Interviewer: The target is a STAS domain-containing protein from Streptomyces, with the sequence MTLRVGGEIDLDTAPVLEAEIYAWLRCPPVAVTVDLSSVTFIDCSGLNSLLRSHARAAREHTTVRIGPVSATMDRFLTLVCAMHPLPDDLFQNHGQPVPATAPALLALSIT

The starting nanobody is QVQLVESGGGLVQAGGSLRLSCAASGSSLSNLLIGWYRQAPGKQREVVATSLSDEFTNYADSVKGRFTISRDNDKNTVDLQMNNLKPEDTADYYCRAIDFRRRAGDSDYWGQGTQVTVSS

Modelled complex:
């Protein structure tokens, strides 16, 4: 399952993203790749939601991973990783974009 | 802009405790990645603890189990509770914050530091 996300991920929009991911983690749980290639802004609220989703997926015996990233998202992750290590398995191909094995089923625009 | 002011440093006997506070102004804690760094005389500055939230924190191996980073939303502070202090913990302690709501080079902030001395 590839979930495409565009726009801004912040305090107001991160709960929407998290709820959408969580819907795919319930009976039967599905592996989710989050495509962030169209993200124009993210803050700590957005990152915390992605980390919660990643941890929740492990409890459901599946995965949530970050796939392709925008330049904005790449800069954000670089700054975060310089200060705060992120889980090695958060990224599907060690920070490199990988396509999902299935077509994208849902495009989600977050403002 | 974000301003960071550290407090709580001082002299303490080995085995004792101190609580450091980093007061942030100019941004809500929810927008900040905050951490504590330290620099002992003659050594490079090193990360001690970082917080994305109370749920997602990280610690240097040398302080795990002894130090706890936490957020106080009422005071807009990030605190470092330091227990079972050792002479090796003697250093200048610095608060650092990254404000991701700012994209330019003014997103990375440091406090002026607070001195911690642990006597044997």
């Amino acid at each position: 399952m590839t979930l495409r996300v565009g726009g801004e991920i912040d305090l107001d929009t991160a709960p929407v993203l998290e709820a959408e991911i969580y819907a795919w983690l319930r009976c039967p749980p599905v592996a989710v790749t989050v495509d962030l290639s169209s993200v124009t802004f993210i803050d700590c609220s957005g990152l915390n939601s992605l980390l919660r989703s990643h941890a929740r997926a492990a409890r459901e015996h599946t995965t949530v991973r970050i796939g392709p990233v925008s330049a904005t998202m790449d800069r954000f992750l670089t700054l975060v990783c310089a200060m705060h290590p992120l889980p090695d398995d958060l990224f599907q191909n060690h920070g490199q974009p990988v396509p999902a094995t299935a077509p994208a089923l849902l495009a989600l625009s977050i403002t | 802009q974000v301003q960071l002011v550290e407090s709580g440093g001082g002299l303490v006997q080995a085995g004792g405790s101190l609580r450091l506070s980093c007061a942030a102004s100019g941004s809500s804690l929810s927008n900040l990645l905050i951490g504590w760094y330290r620099q002992a005389p003659g050594k490079q500055r090193e990360v001690v603890a970082t917080s994305l939230s109370d749920e997602f924190t990280n610690y240097a191996d040398s302080v795990k189990g002894r130090f706890t980073i936490s957020r106080d939303n009422d005071k807009n502070t990030v605190d470092l509770q330091m227990n079972n202090l050792k002479p090796e913990d003697t250093a200048d302690y610095y608060c650092r914050a990254i404000d991701f709501r700012r994209r330019a080079g003014d997103s990375d902030y440091w406090g002026q530091g607070t001195q911690v001395t642990v006597s044997s």

Designer: Every structure and binding effect here is computed, and however plausible, none is measured.

Interviewer: With each chain numbered sequentially, what does S53N/F56Y do in the nanobody's CDR2?

Designer: Predicted affinity falls sharply. S53 originally hydrogen-bonds to target N48, while F56 rests against N48, L51 and R52 on the same helix. Both replacements are larger and may crowd that surface, but the mutant cannot be placed reliably, so the cause is uncertain.

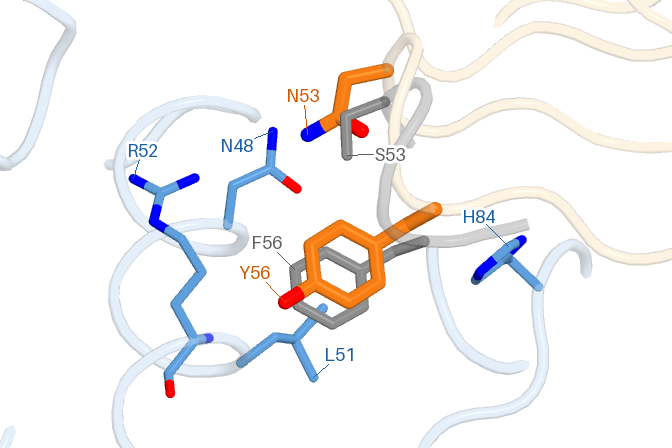
S53N/F56Y near target N48, L51, R52 and H84, with old side chains gray, new ones orange and target residues blue. These views use one predicted model apiece and draw its polar contacts as dashes; the text follows the consensus of the predictions, so the two can differ.

Interviewer: What about L32I/F100L, in CDR1 and CDR3?

Designer: It is predicted to bind much more weakly. The F100 ring spans target D43, C44, F76, L79 and V80, whereas leucine keeps only F76, L79 and V80. Position 32 loses its faint touch on target C44, and binder L52 its backbone hydrogen bond to target N48. I suspect the lost ring, though the changes aren't separated.

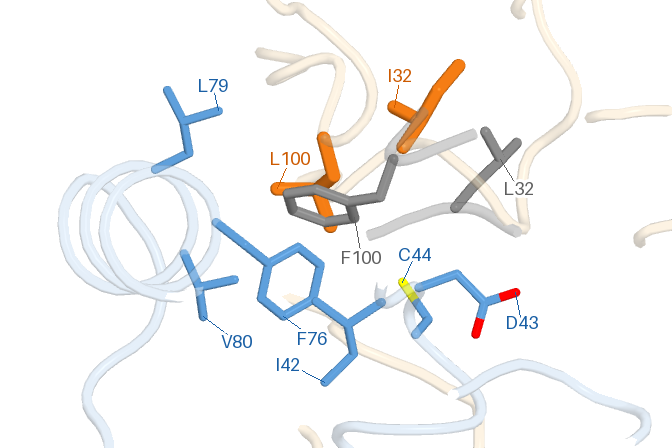
L32I/F100L with target D43, C44, F76, L79 and V80.

Interviewer: And I98L, in CDR3?

Designer: Predicted affinity rises, making this the incumbent. Both side chains lie against target M83, so the contacts don't explain the gain. Leucine branches farther from the backbone and may fit the methionine more comfortably.

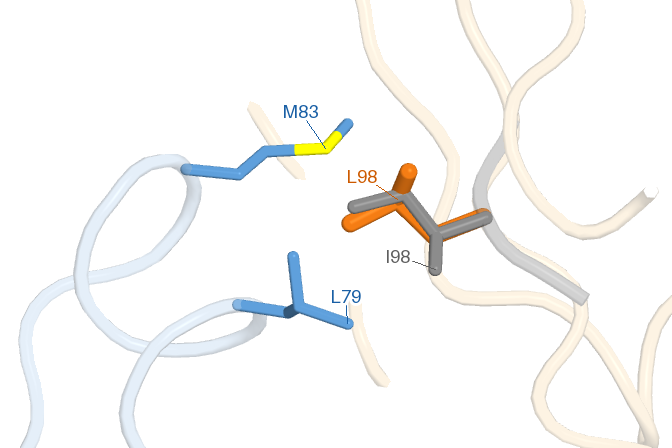
I98L beside target L79 and M83.

Interviewer: How does R102K fare in that loop?

Designer: It scores below the incumbent. Neither arginine nor lysine holds a lasting contact with the target, yet the interface shifts. Binder L52 and N58 gain target H84, while N58 leaves target P85 and binder F100 leaves target L79. Keeping the positive charge is evidently not enough.

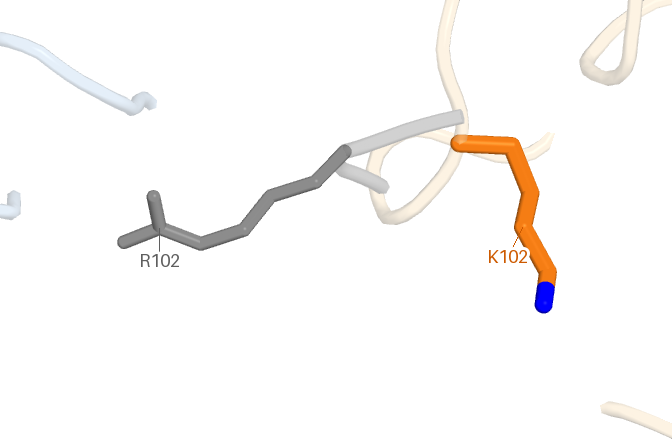
R102K, with the old binder laid onto the new pose and no target residue near enough to draw.

Interviewer: And R102M?

Designer: Predicted affinity is again lower. Methionine finds hydrophobic partners in target F41 and M73, but the same shift appears, toward target H84 and away from P85 and L79. That shared rearrangement may matter more than the new packing.

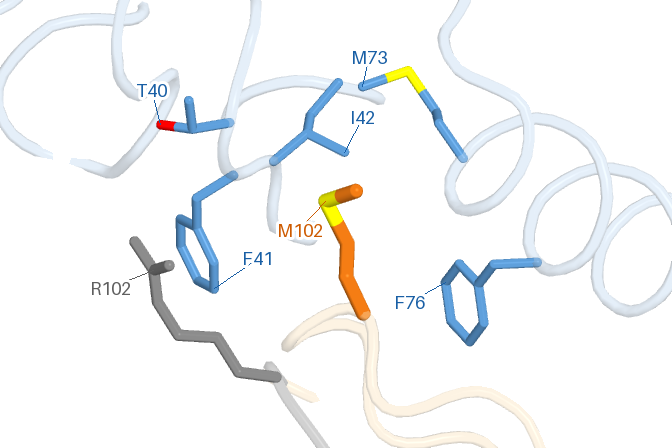
R102M near target F41 and M73, with the old binder laid onto the new pose.

Interviewer: What comes of E55T/F100I, in CDR2 and CDR3?

Designer: The pair is predicted to diminish binding greatly, and no dependable pose emerges. Threonine cannot reproduce E55's salt bridge with target R52, and isoleucine lacks the broad face that F100 lays against target F76, L79 and V80. Either could contribute.

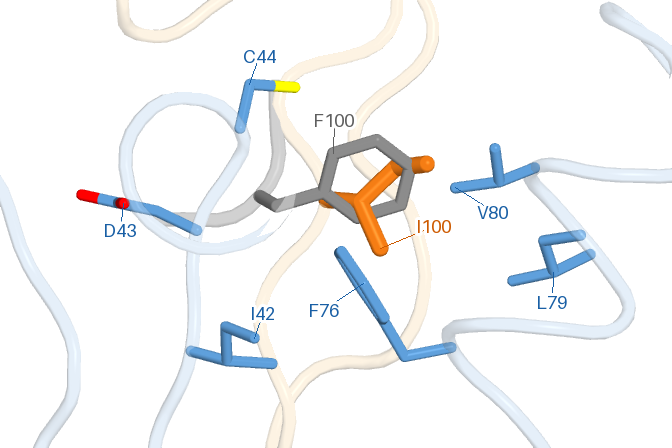
F100I, from E55T/F100I, with target C44, F76, L79 and V80.

Interviewer: What does F56Y do alone?

Designer: Predicted affinity falls. Tyrosine keeps the packing against target L51 and hydrogen-bonds to the backbone of L51 and R52. Binder L52 also gains target H84. However, binder S53 loses its bond to target N48, and positions 55 and 56 stop packing against target R52. Accommodating the hydroxyl seems to cost the neighbours more than it returns.

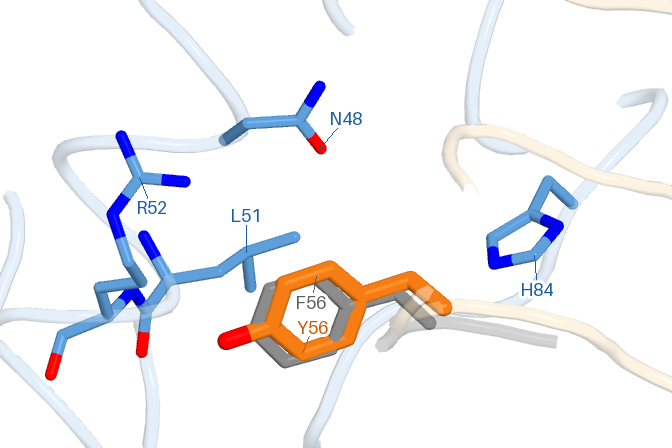
F56Y with target N48, L51, R52 and H84.

Interviewer: How about L32D/G35D, in CDR1?

Designer: That scores far below the incumbent. Positions 32 and 35 only graze target C44 and M83, respectively, before and after. Between them, binder L33 loses target V80, M83 and H84, although binder N31 gains target D43 and C44. The acids may distort the loop, particularly at 35, where glycine leaves room that a charged side chain could struggle to occupy.

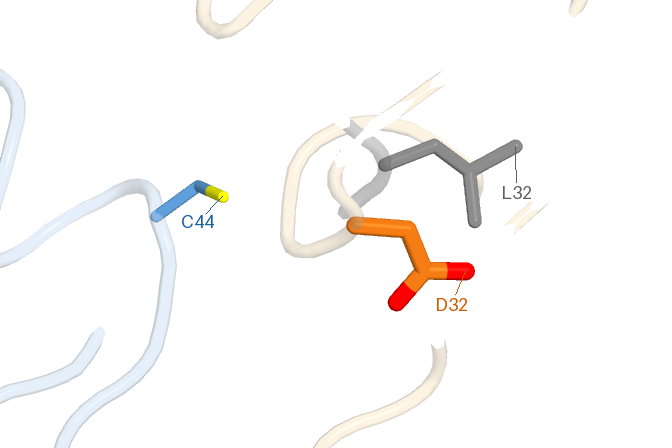
L32D, from L32D/G35D, beside target C44.

Interviewer: And E55Q/R102H?

Designer: Predicted affinity is about the same, so the incumbent stays. Glutamine gives up the salt bridge and only brushes target R52, while histidine, like the arginine before it, has no stable partner. The bridge looks dispensable, unless histidine somehow compensates.

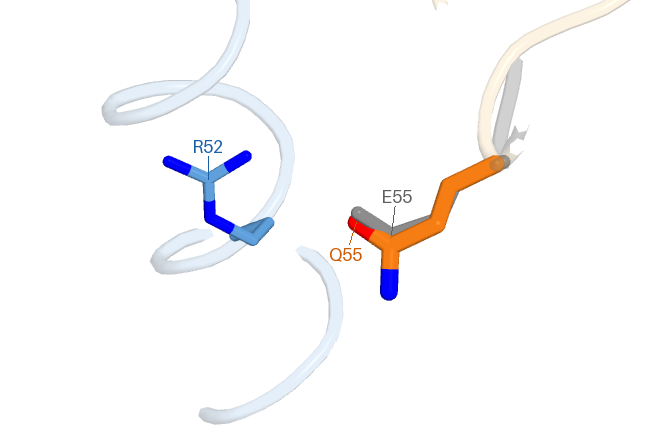
E55Q, from E55Q/R102H, beside target R52.

Interviewer: What happens with I34V/R101S, in CDR1 and CDR3?

Designer: This mutant is predicted to bind more tightly and becomes the incumbent. Position 34 still just skims target M83, and 101 target F41. The new contacts lie elsewhere: binder R102 forms a salt bridge with target D10, and binder D106 pairs with target R75 and leans on L79. The smaller side chains may let CDR3 settle differently, but neither can take the credit alone.

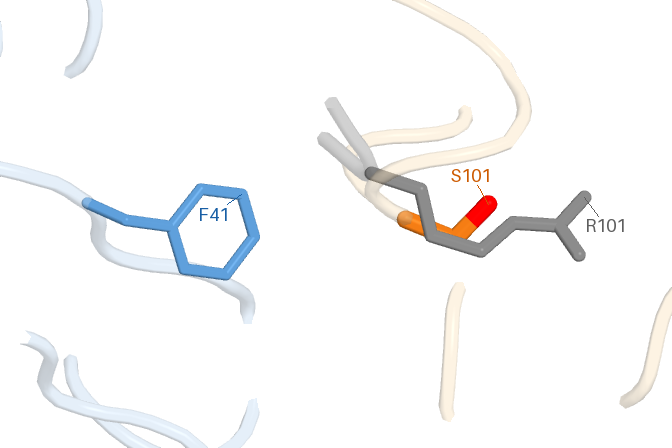
R101S, from I34V/R101S, beside target F41.

Interviewer: What about L33F, in CDR1?

Designer: Predicted affinity drops steeply. Leucine sits against target V80, M83 and H84. Phenylalanine leaves H84 and extends to C44, L47 and F76, while binder L52 loses its packing against target C44, L47 and N48. The ring appears to take its neighbour's space, so its wider reach is no net gain.

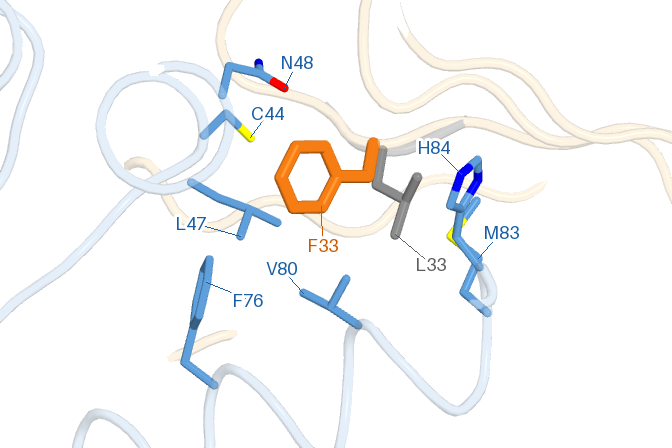
L33F among target C44, L47, N48, F76, V80, M83 and H84.

Interviewer: And G35N/F100Y?

Designer: Predicted affinity is far lower, with no trustworthy pose. G35 lies at the fringe of target M83, and F100 against F76, L79 and V80. Added bulk at 35 or a hydroxyl in that greasy patch could be responsible.

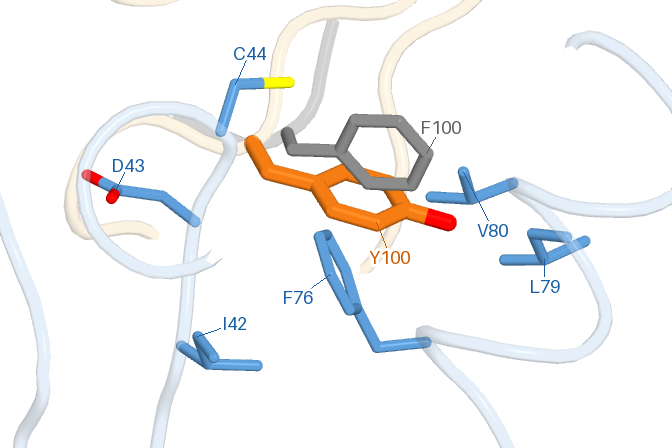
F100Y, from G35N/F100Y, with target F76, L79 and V80.

Interviewer: How does T57K/N58D do in CDR2?

Designer: It scores level with the incumbent, which remains in place. Position 57 stays marginal to target H84. N58 touches target H84 and P85, and aspartate keeps only P85. This edge beside a target loop seems to tolerate the pair of charges.

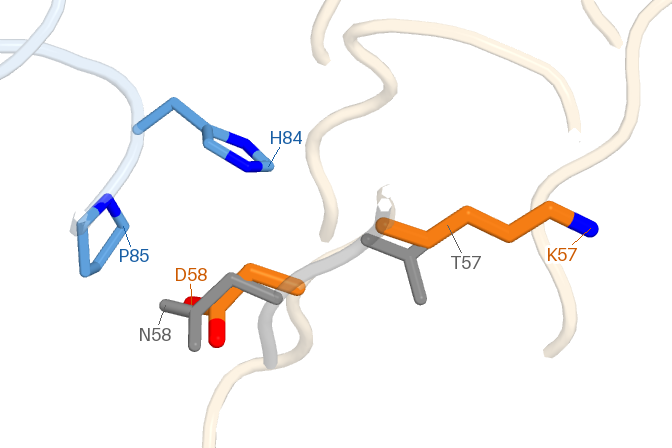
T57K/N58D beside target H84 and P85.

Interviewer: What of N31F/L52Q, in CDR1 and CDR2?

Designer: Predicted binding is much weaker. Position 31 remains peripheral near target C44. Glutamine keeps leucine's partners, target C44, L47 and N48, adds H84, and hydrogen-bonds to N48 and the C44 backbone. Those bonds may not repay the cost of taking an amide out of water, though F31 could also be at fault.

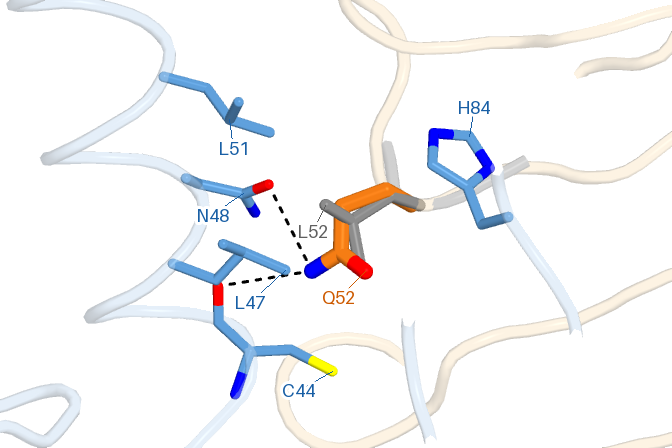
L52Q, from N31F/L52Q, with target C44, L47, N48 and H84.

Interviewer: And D99L/D106T, both in CDR3?

Designer: The pair is predicted to boost binding, and it takes over as incumbent. Position 99 has no regular target contact either way. Threonine at 106 keeps target L79 but forfeits the salt bridge to R75, while binder R102 now lies against target E8. Shedding acids may suit a loop near target E8 and D10, although the changes aren't tried singly.

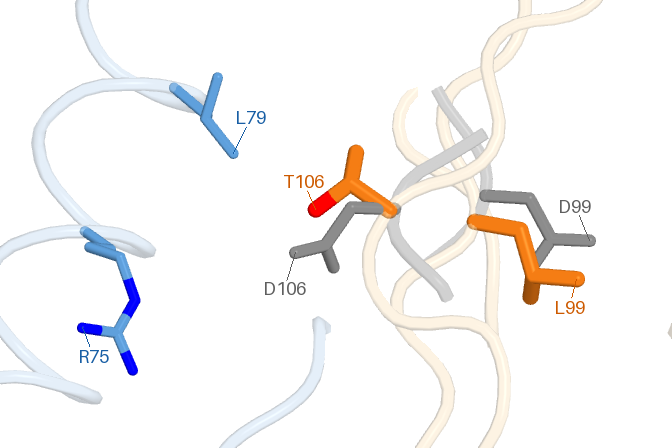
D99L/D106T with target R75 and L79.

Interviewer: What does T50L/S51G do in CDR2?

Designer: Predicted affinity falls a long way. T50 touches target M83 and hydrogen-bonds to H84. Leucine touches both but cannot make that bond, and glycine loses serine's slight contact with H84. Binder S53 also loses its bond to target N48, and binder N58 its bonds to target H84 and the P85 backbone. The missing hydroxyl or a looser backbone could unravel this network.

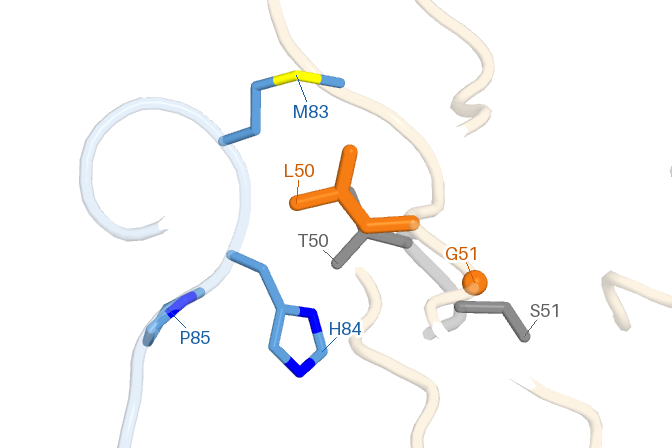
T50L/S51G with target M83, H84 and P85.

Interviewer: And L33R/R96L, in CDR1 and CDR3?

Designer: It scores well below the incumbent, by a large margin, and its pose is unresolved. Binder L33 and R96 both normally meet target M83. Arginine at 33 would bring bulk and charge to a largely hydrophobic spot, while leucine shortens the reach at 96. Their effects can't be disentangled.

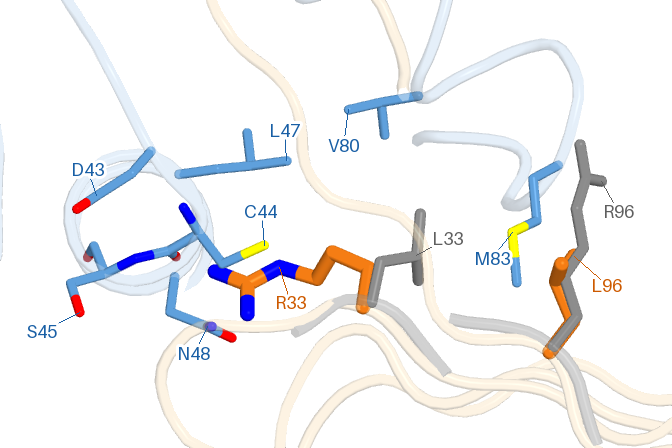
L33R/R96L near target C44, L47, V80 and M83, with the mutant laid onto the earlier design's pose.

Interviewer: How about L33Y/E55M?

Designer: Predicted affinity is much lower, again without a reliable pose. Methionine cannot form a salt bridge with target R52, but the E55Q mutant loses that bridge without evident cost. Given L33F, I suspect the ring replacing leucine beside target V80, M83 and H84.

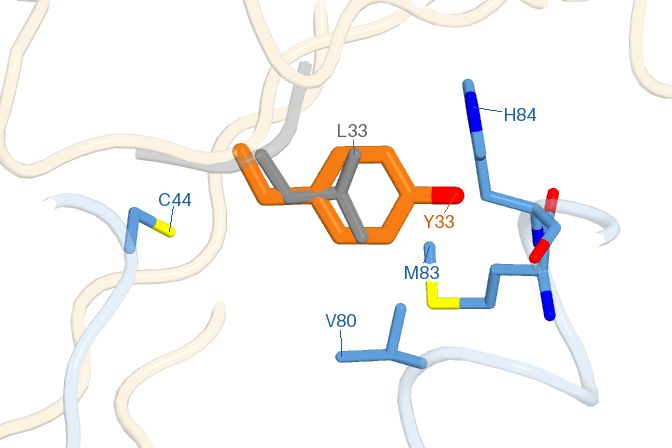
L33Y, from L33Y/E55M, with target C44, V80, M83 and H84.

Interviewer: And N31L/L33Y?

Designer: This is predicted to bind far more weakly. Position 31 remains marginal, near target C44 and S45. Tyrosine keeps target V80 and M83, trades H84 for C44 and L47, and hydrogen-bonds to N48 and the C44 backbone. Binder L52 loses packing against target C44 and N48, and binder S53 its bond to N48. As with phenylalanine, the ring seems to displace CDR2.

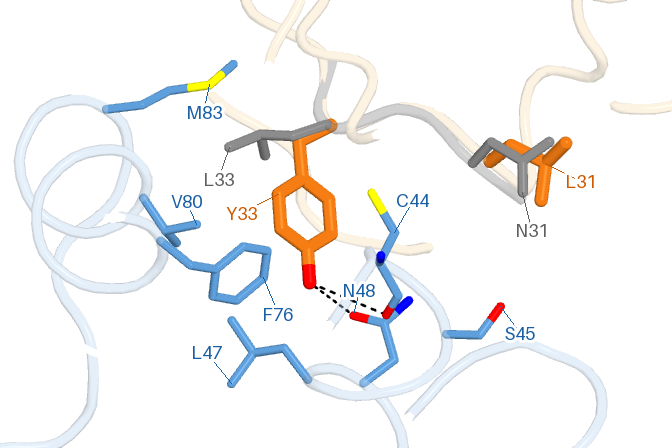
N31L/L33Y with target C44, S45, L47, N48, V80 and M83.

Interviewer: Which design comes out best overall?

Designer: The one carrying I34V/I98L/D99L/R101S/D106T, which has a confidently modelled interface and far higher predicted affinity than the start. Its sequence is QVQLVESGGGLVQAGGSLRLSCAASGSSLSNLLVGWYRQAPGKQREVVATSLSDEFTNYADSVKGRFTISRDNDKNTVDLQMNNLKPEDTADYYCRALLFSRRAGTSDYWGQGTQVTVSS

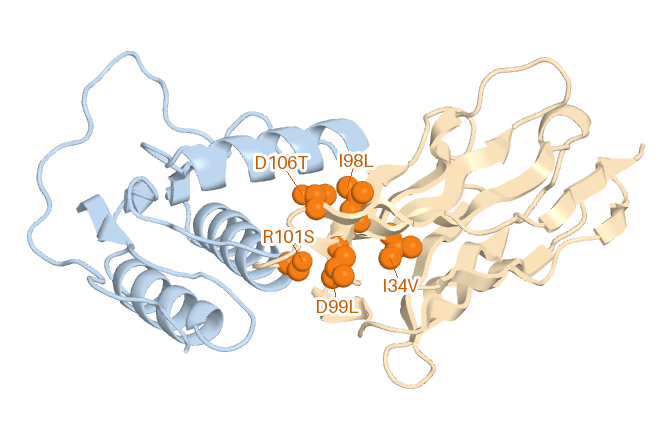
The whole final complex, with the target pale blue, the binder pale orange and side chains differing from the start as orange spheres.

Interviewer: So what does this target want from a binder?

Designer: The predictions favor closely fitted hydrophobic side chains against its helices. That means binder L33 against target V80 and M83, L52 against C44, L47 and N48, and L98 alongside R96 against M83. Phenylalanine suits binder position 56, against target L51 and R52, and position 100, reaching from target D43 and C44 to F76, L79 and V80.

Around these, the favored design keeps small polar residues: binder T50 and N58 bond to target H84, and binder S53 to target N48. Its R102 forms salt bridges with target E8 and D10, in a CDR3 with fewer charged residues. The bridges to target R52 and R75 appear negotiable.

The predictions disfavor a ring at binder position 33, tyrosine at 56, and lysine or methionine at 102. With less certainty, since these changes come in pairs, they also disfavor replacing G35, T50, L52 or F100. Above all, they argue against gaining a contact by dislodging a well-placed neighbour.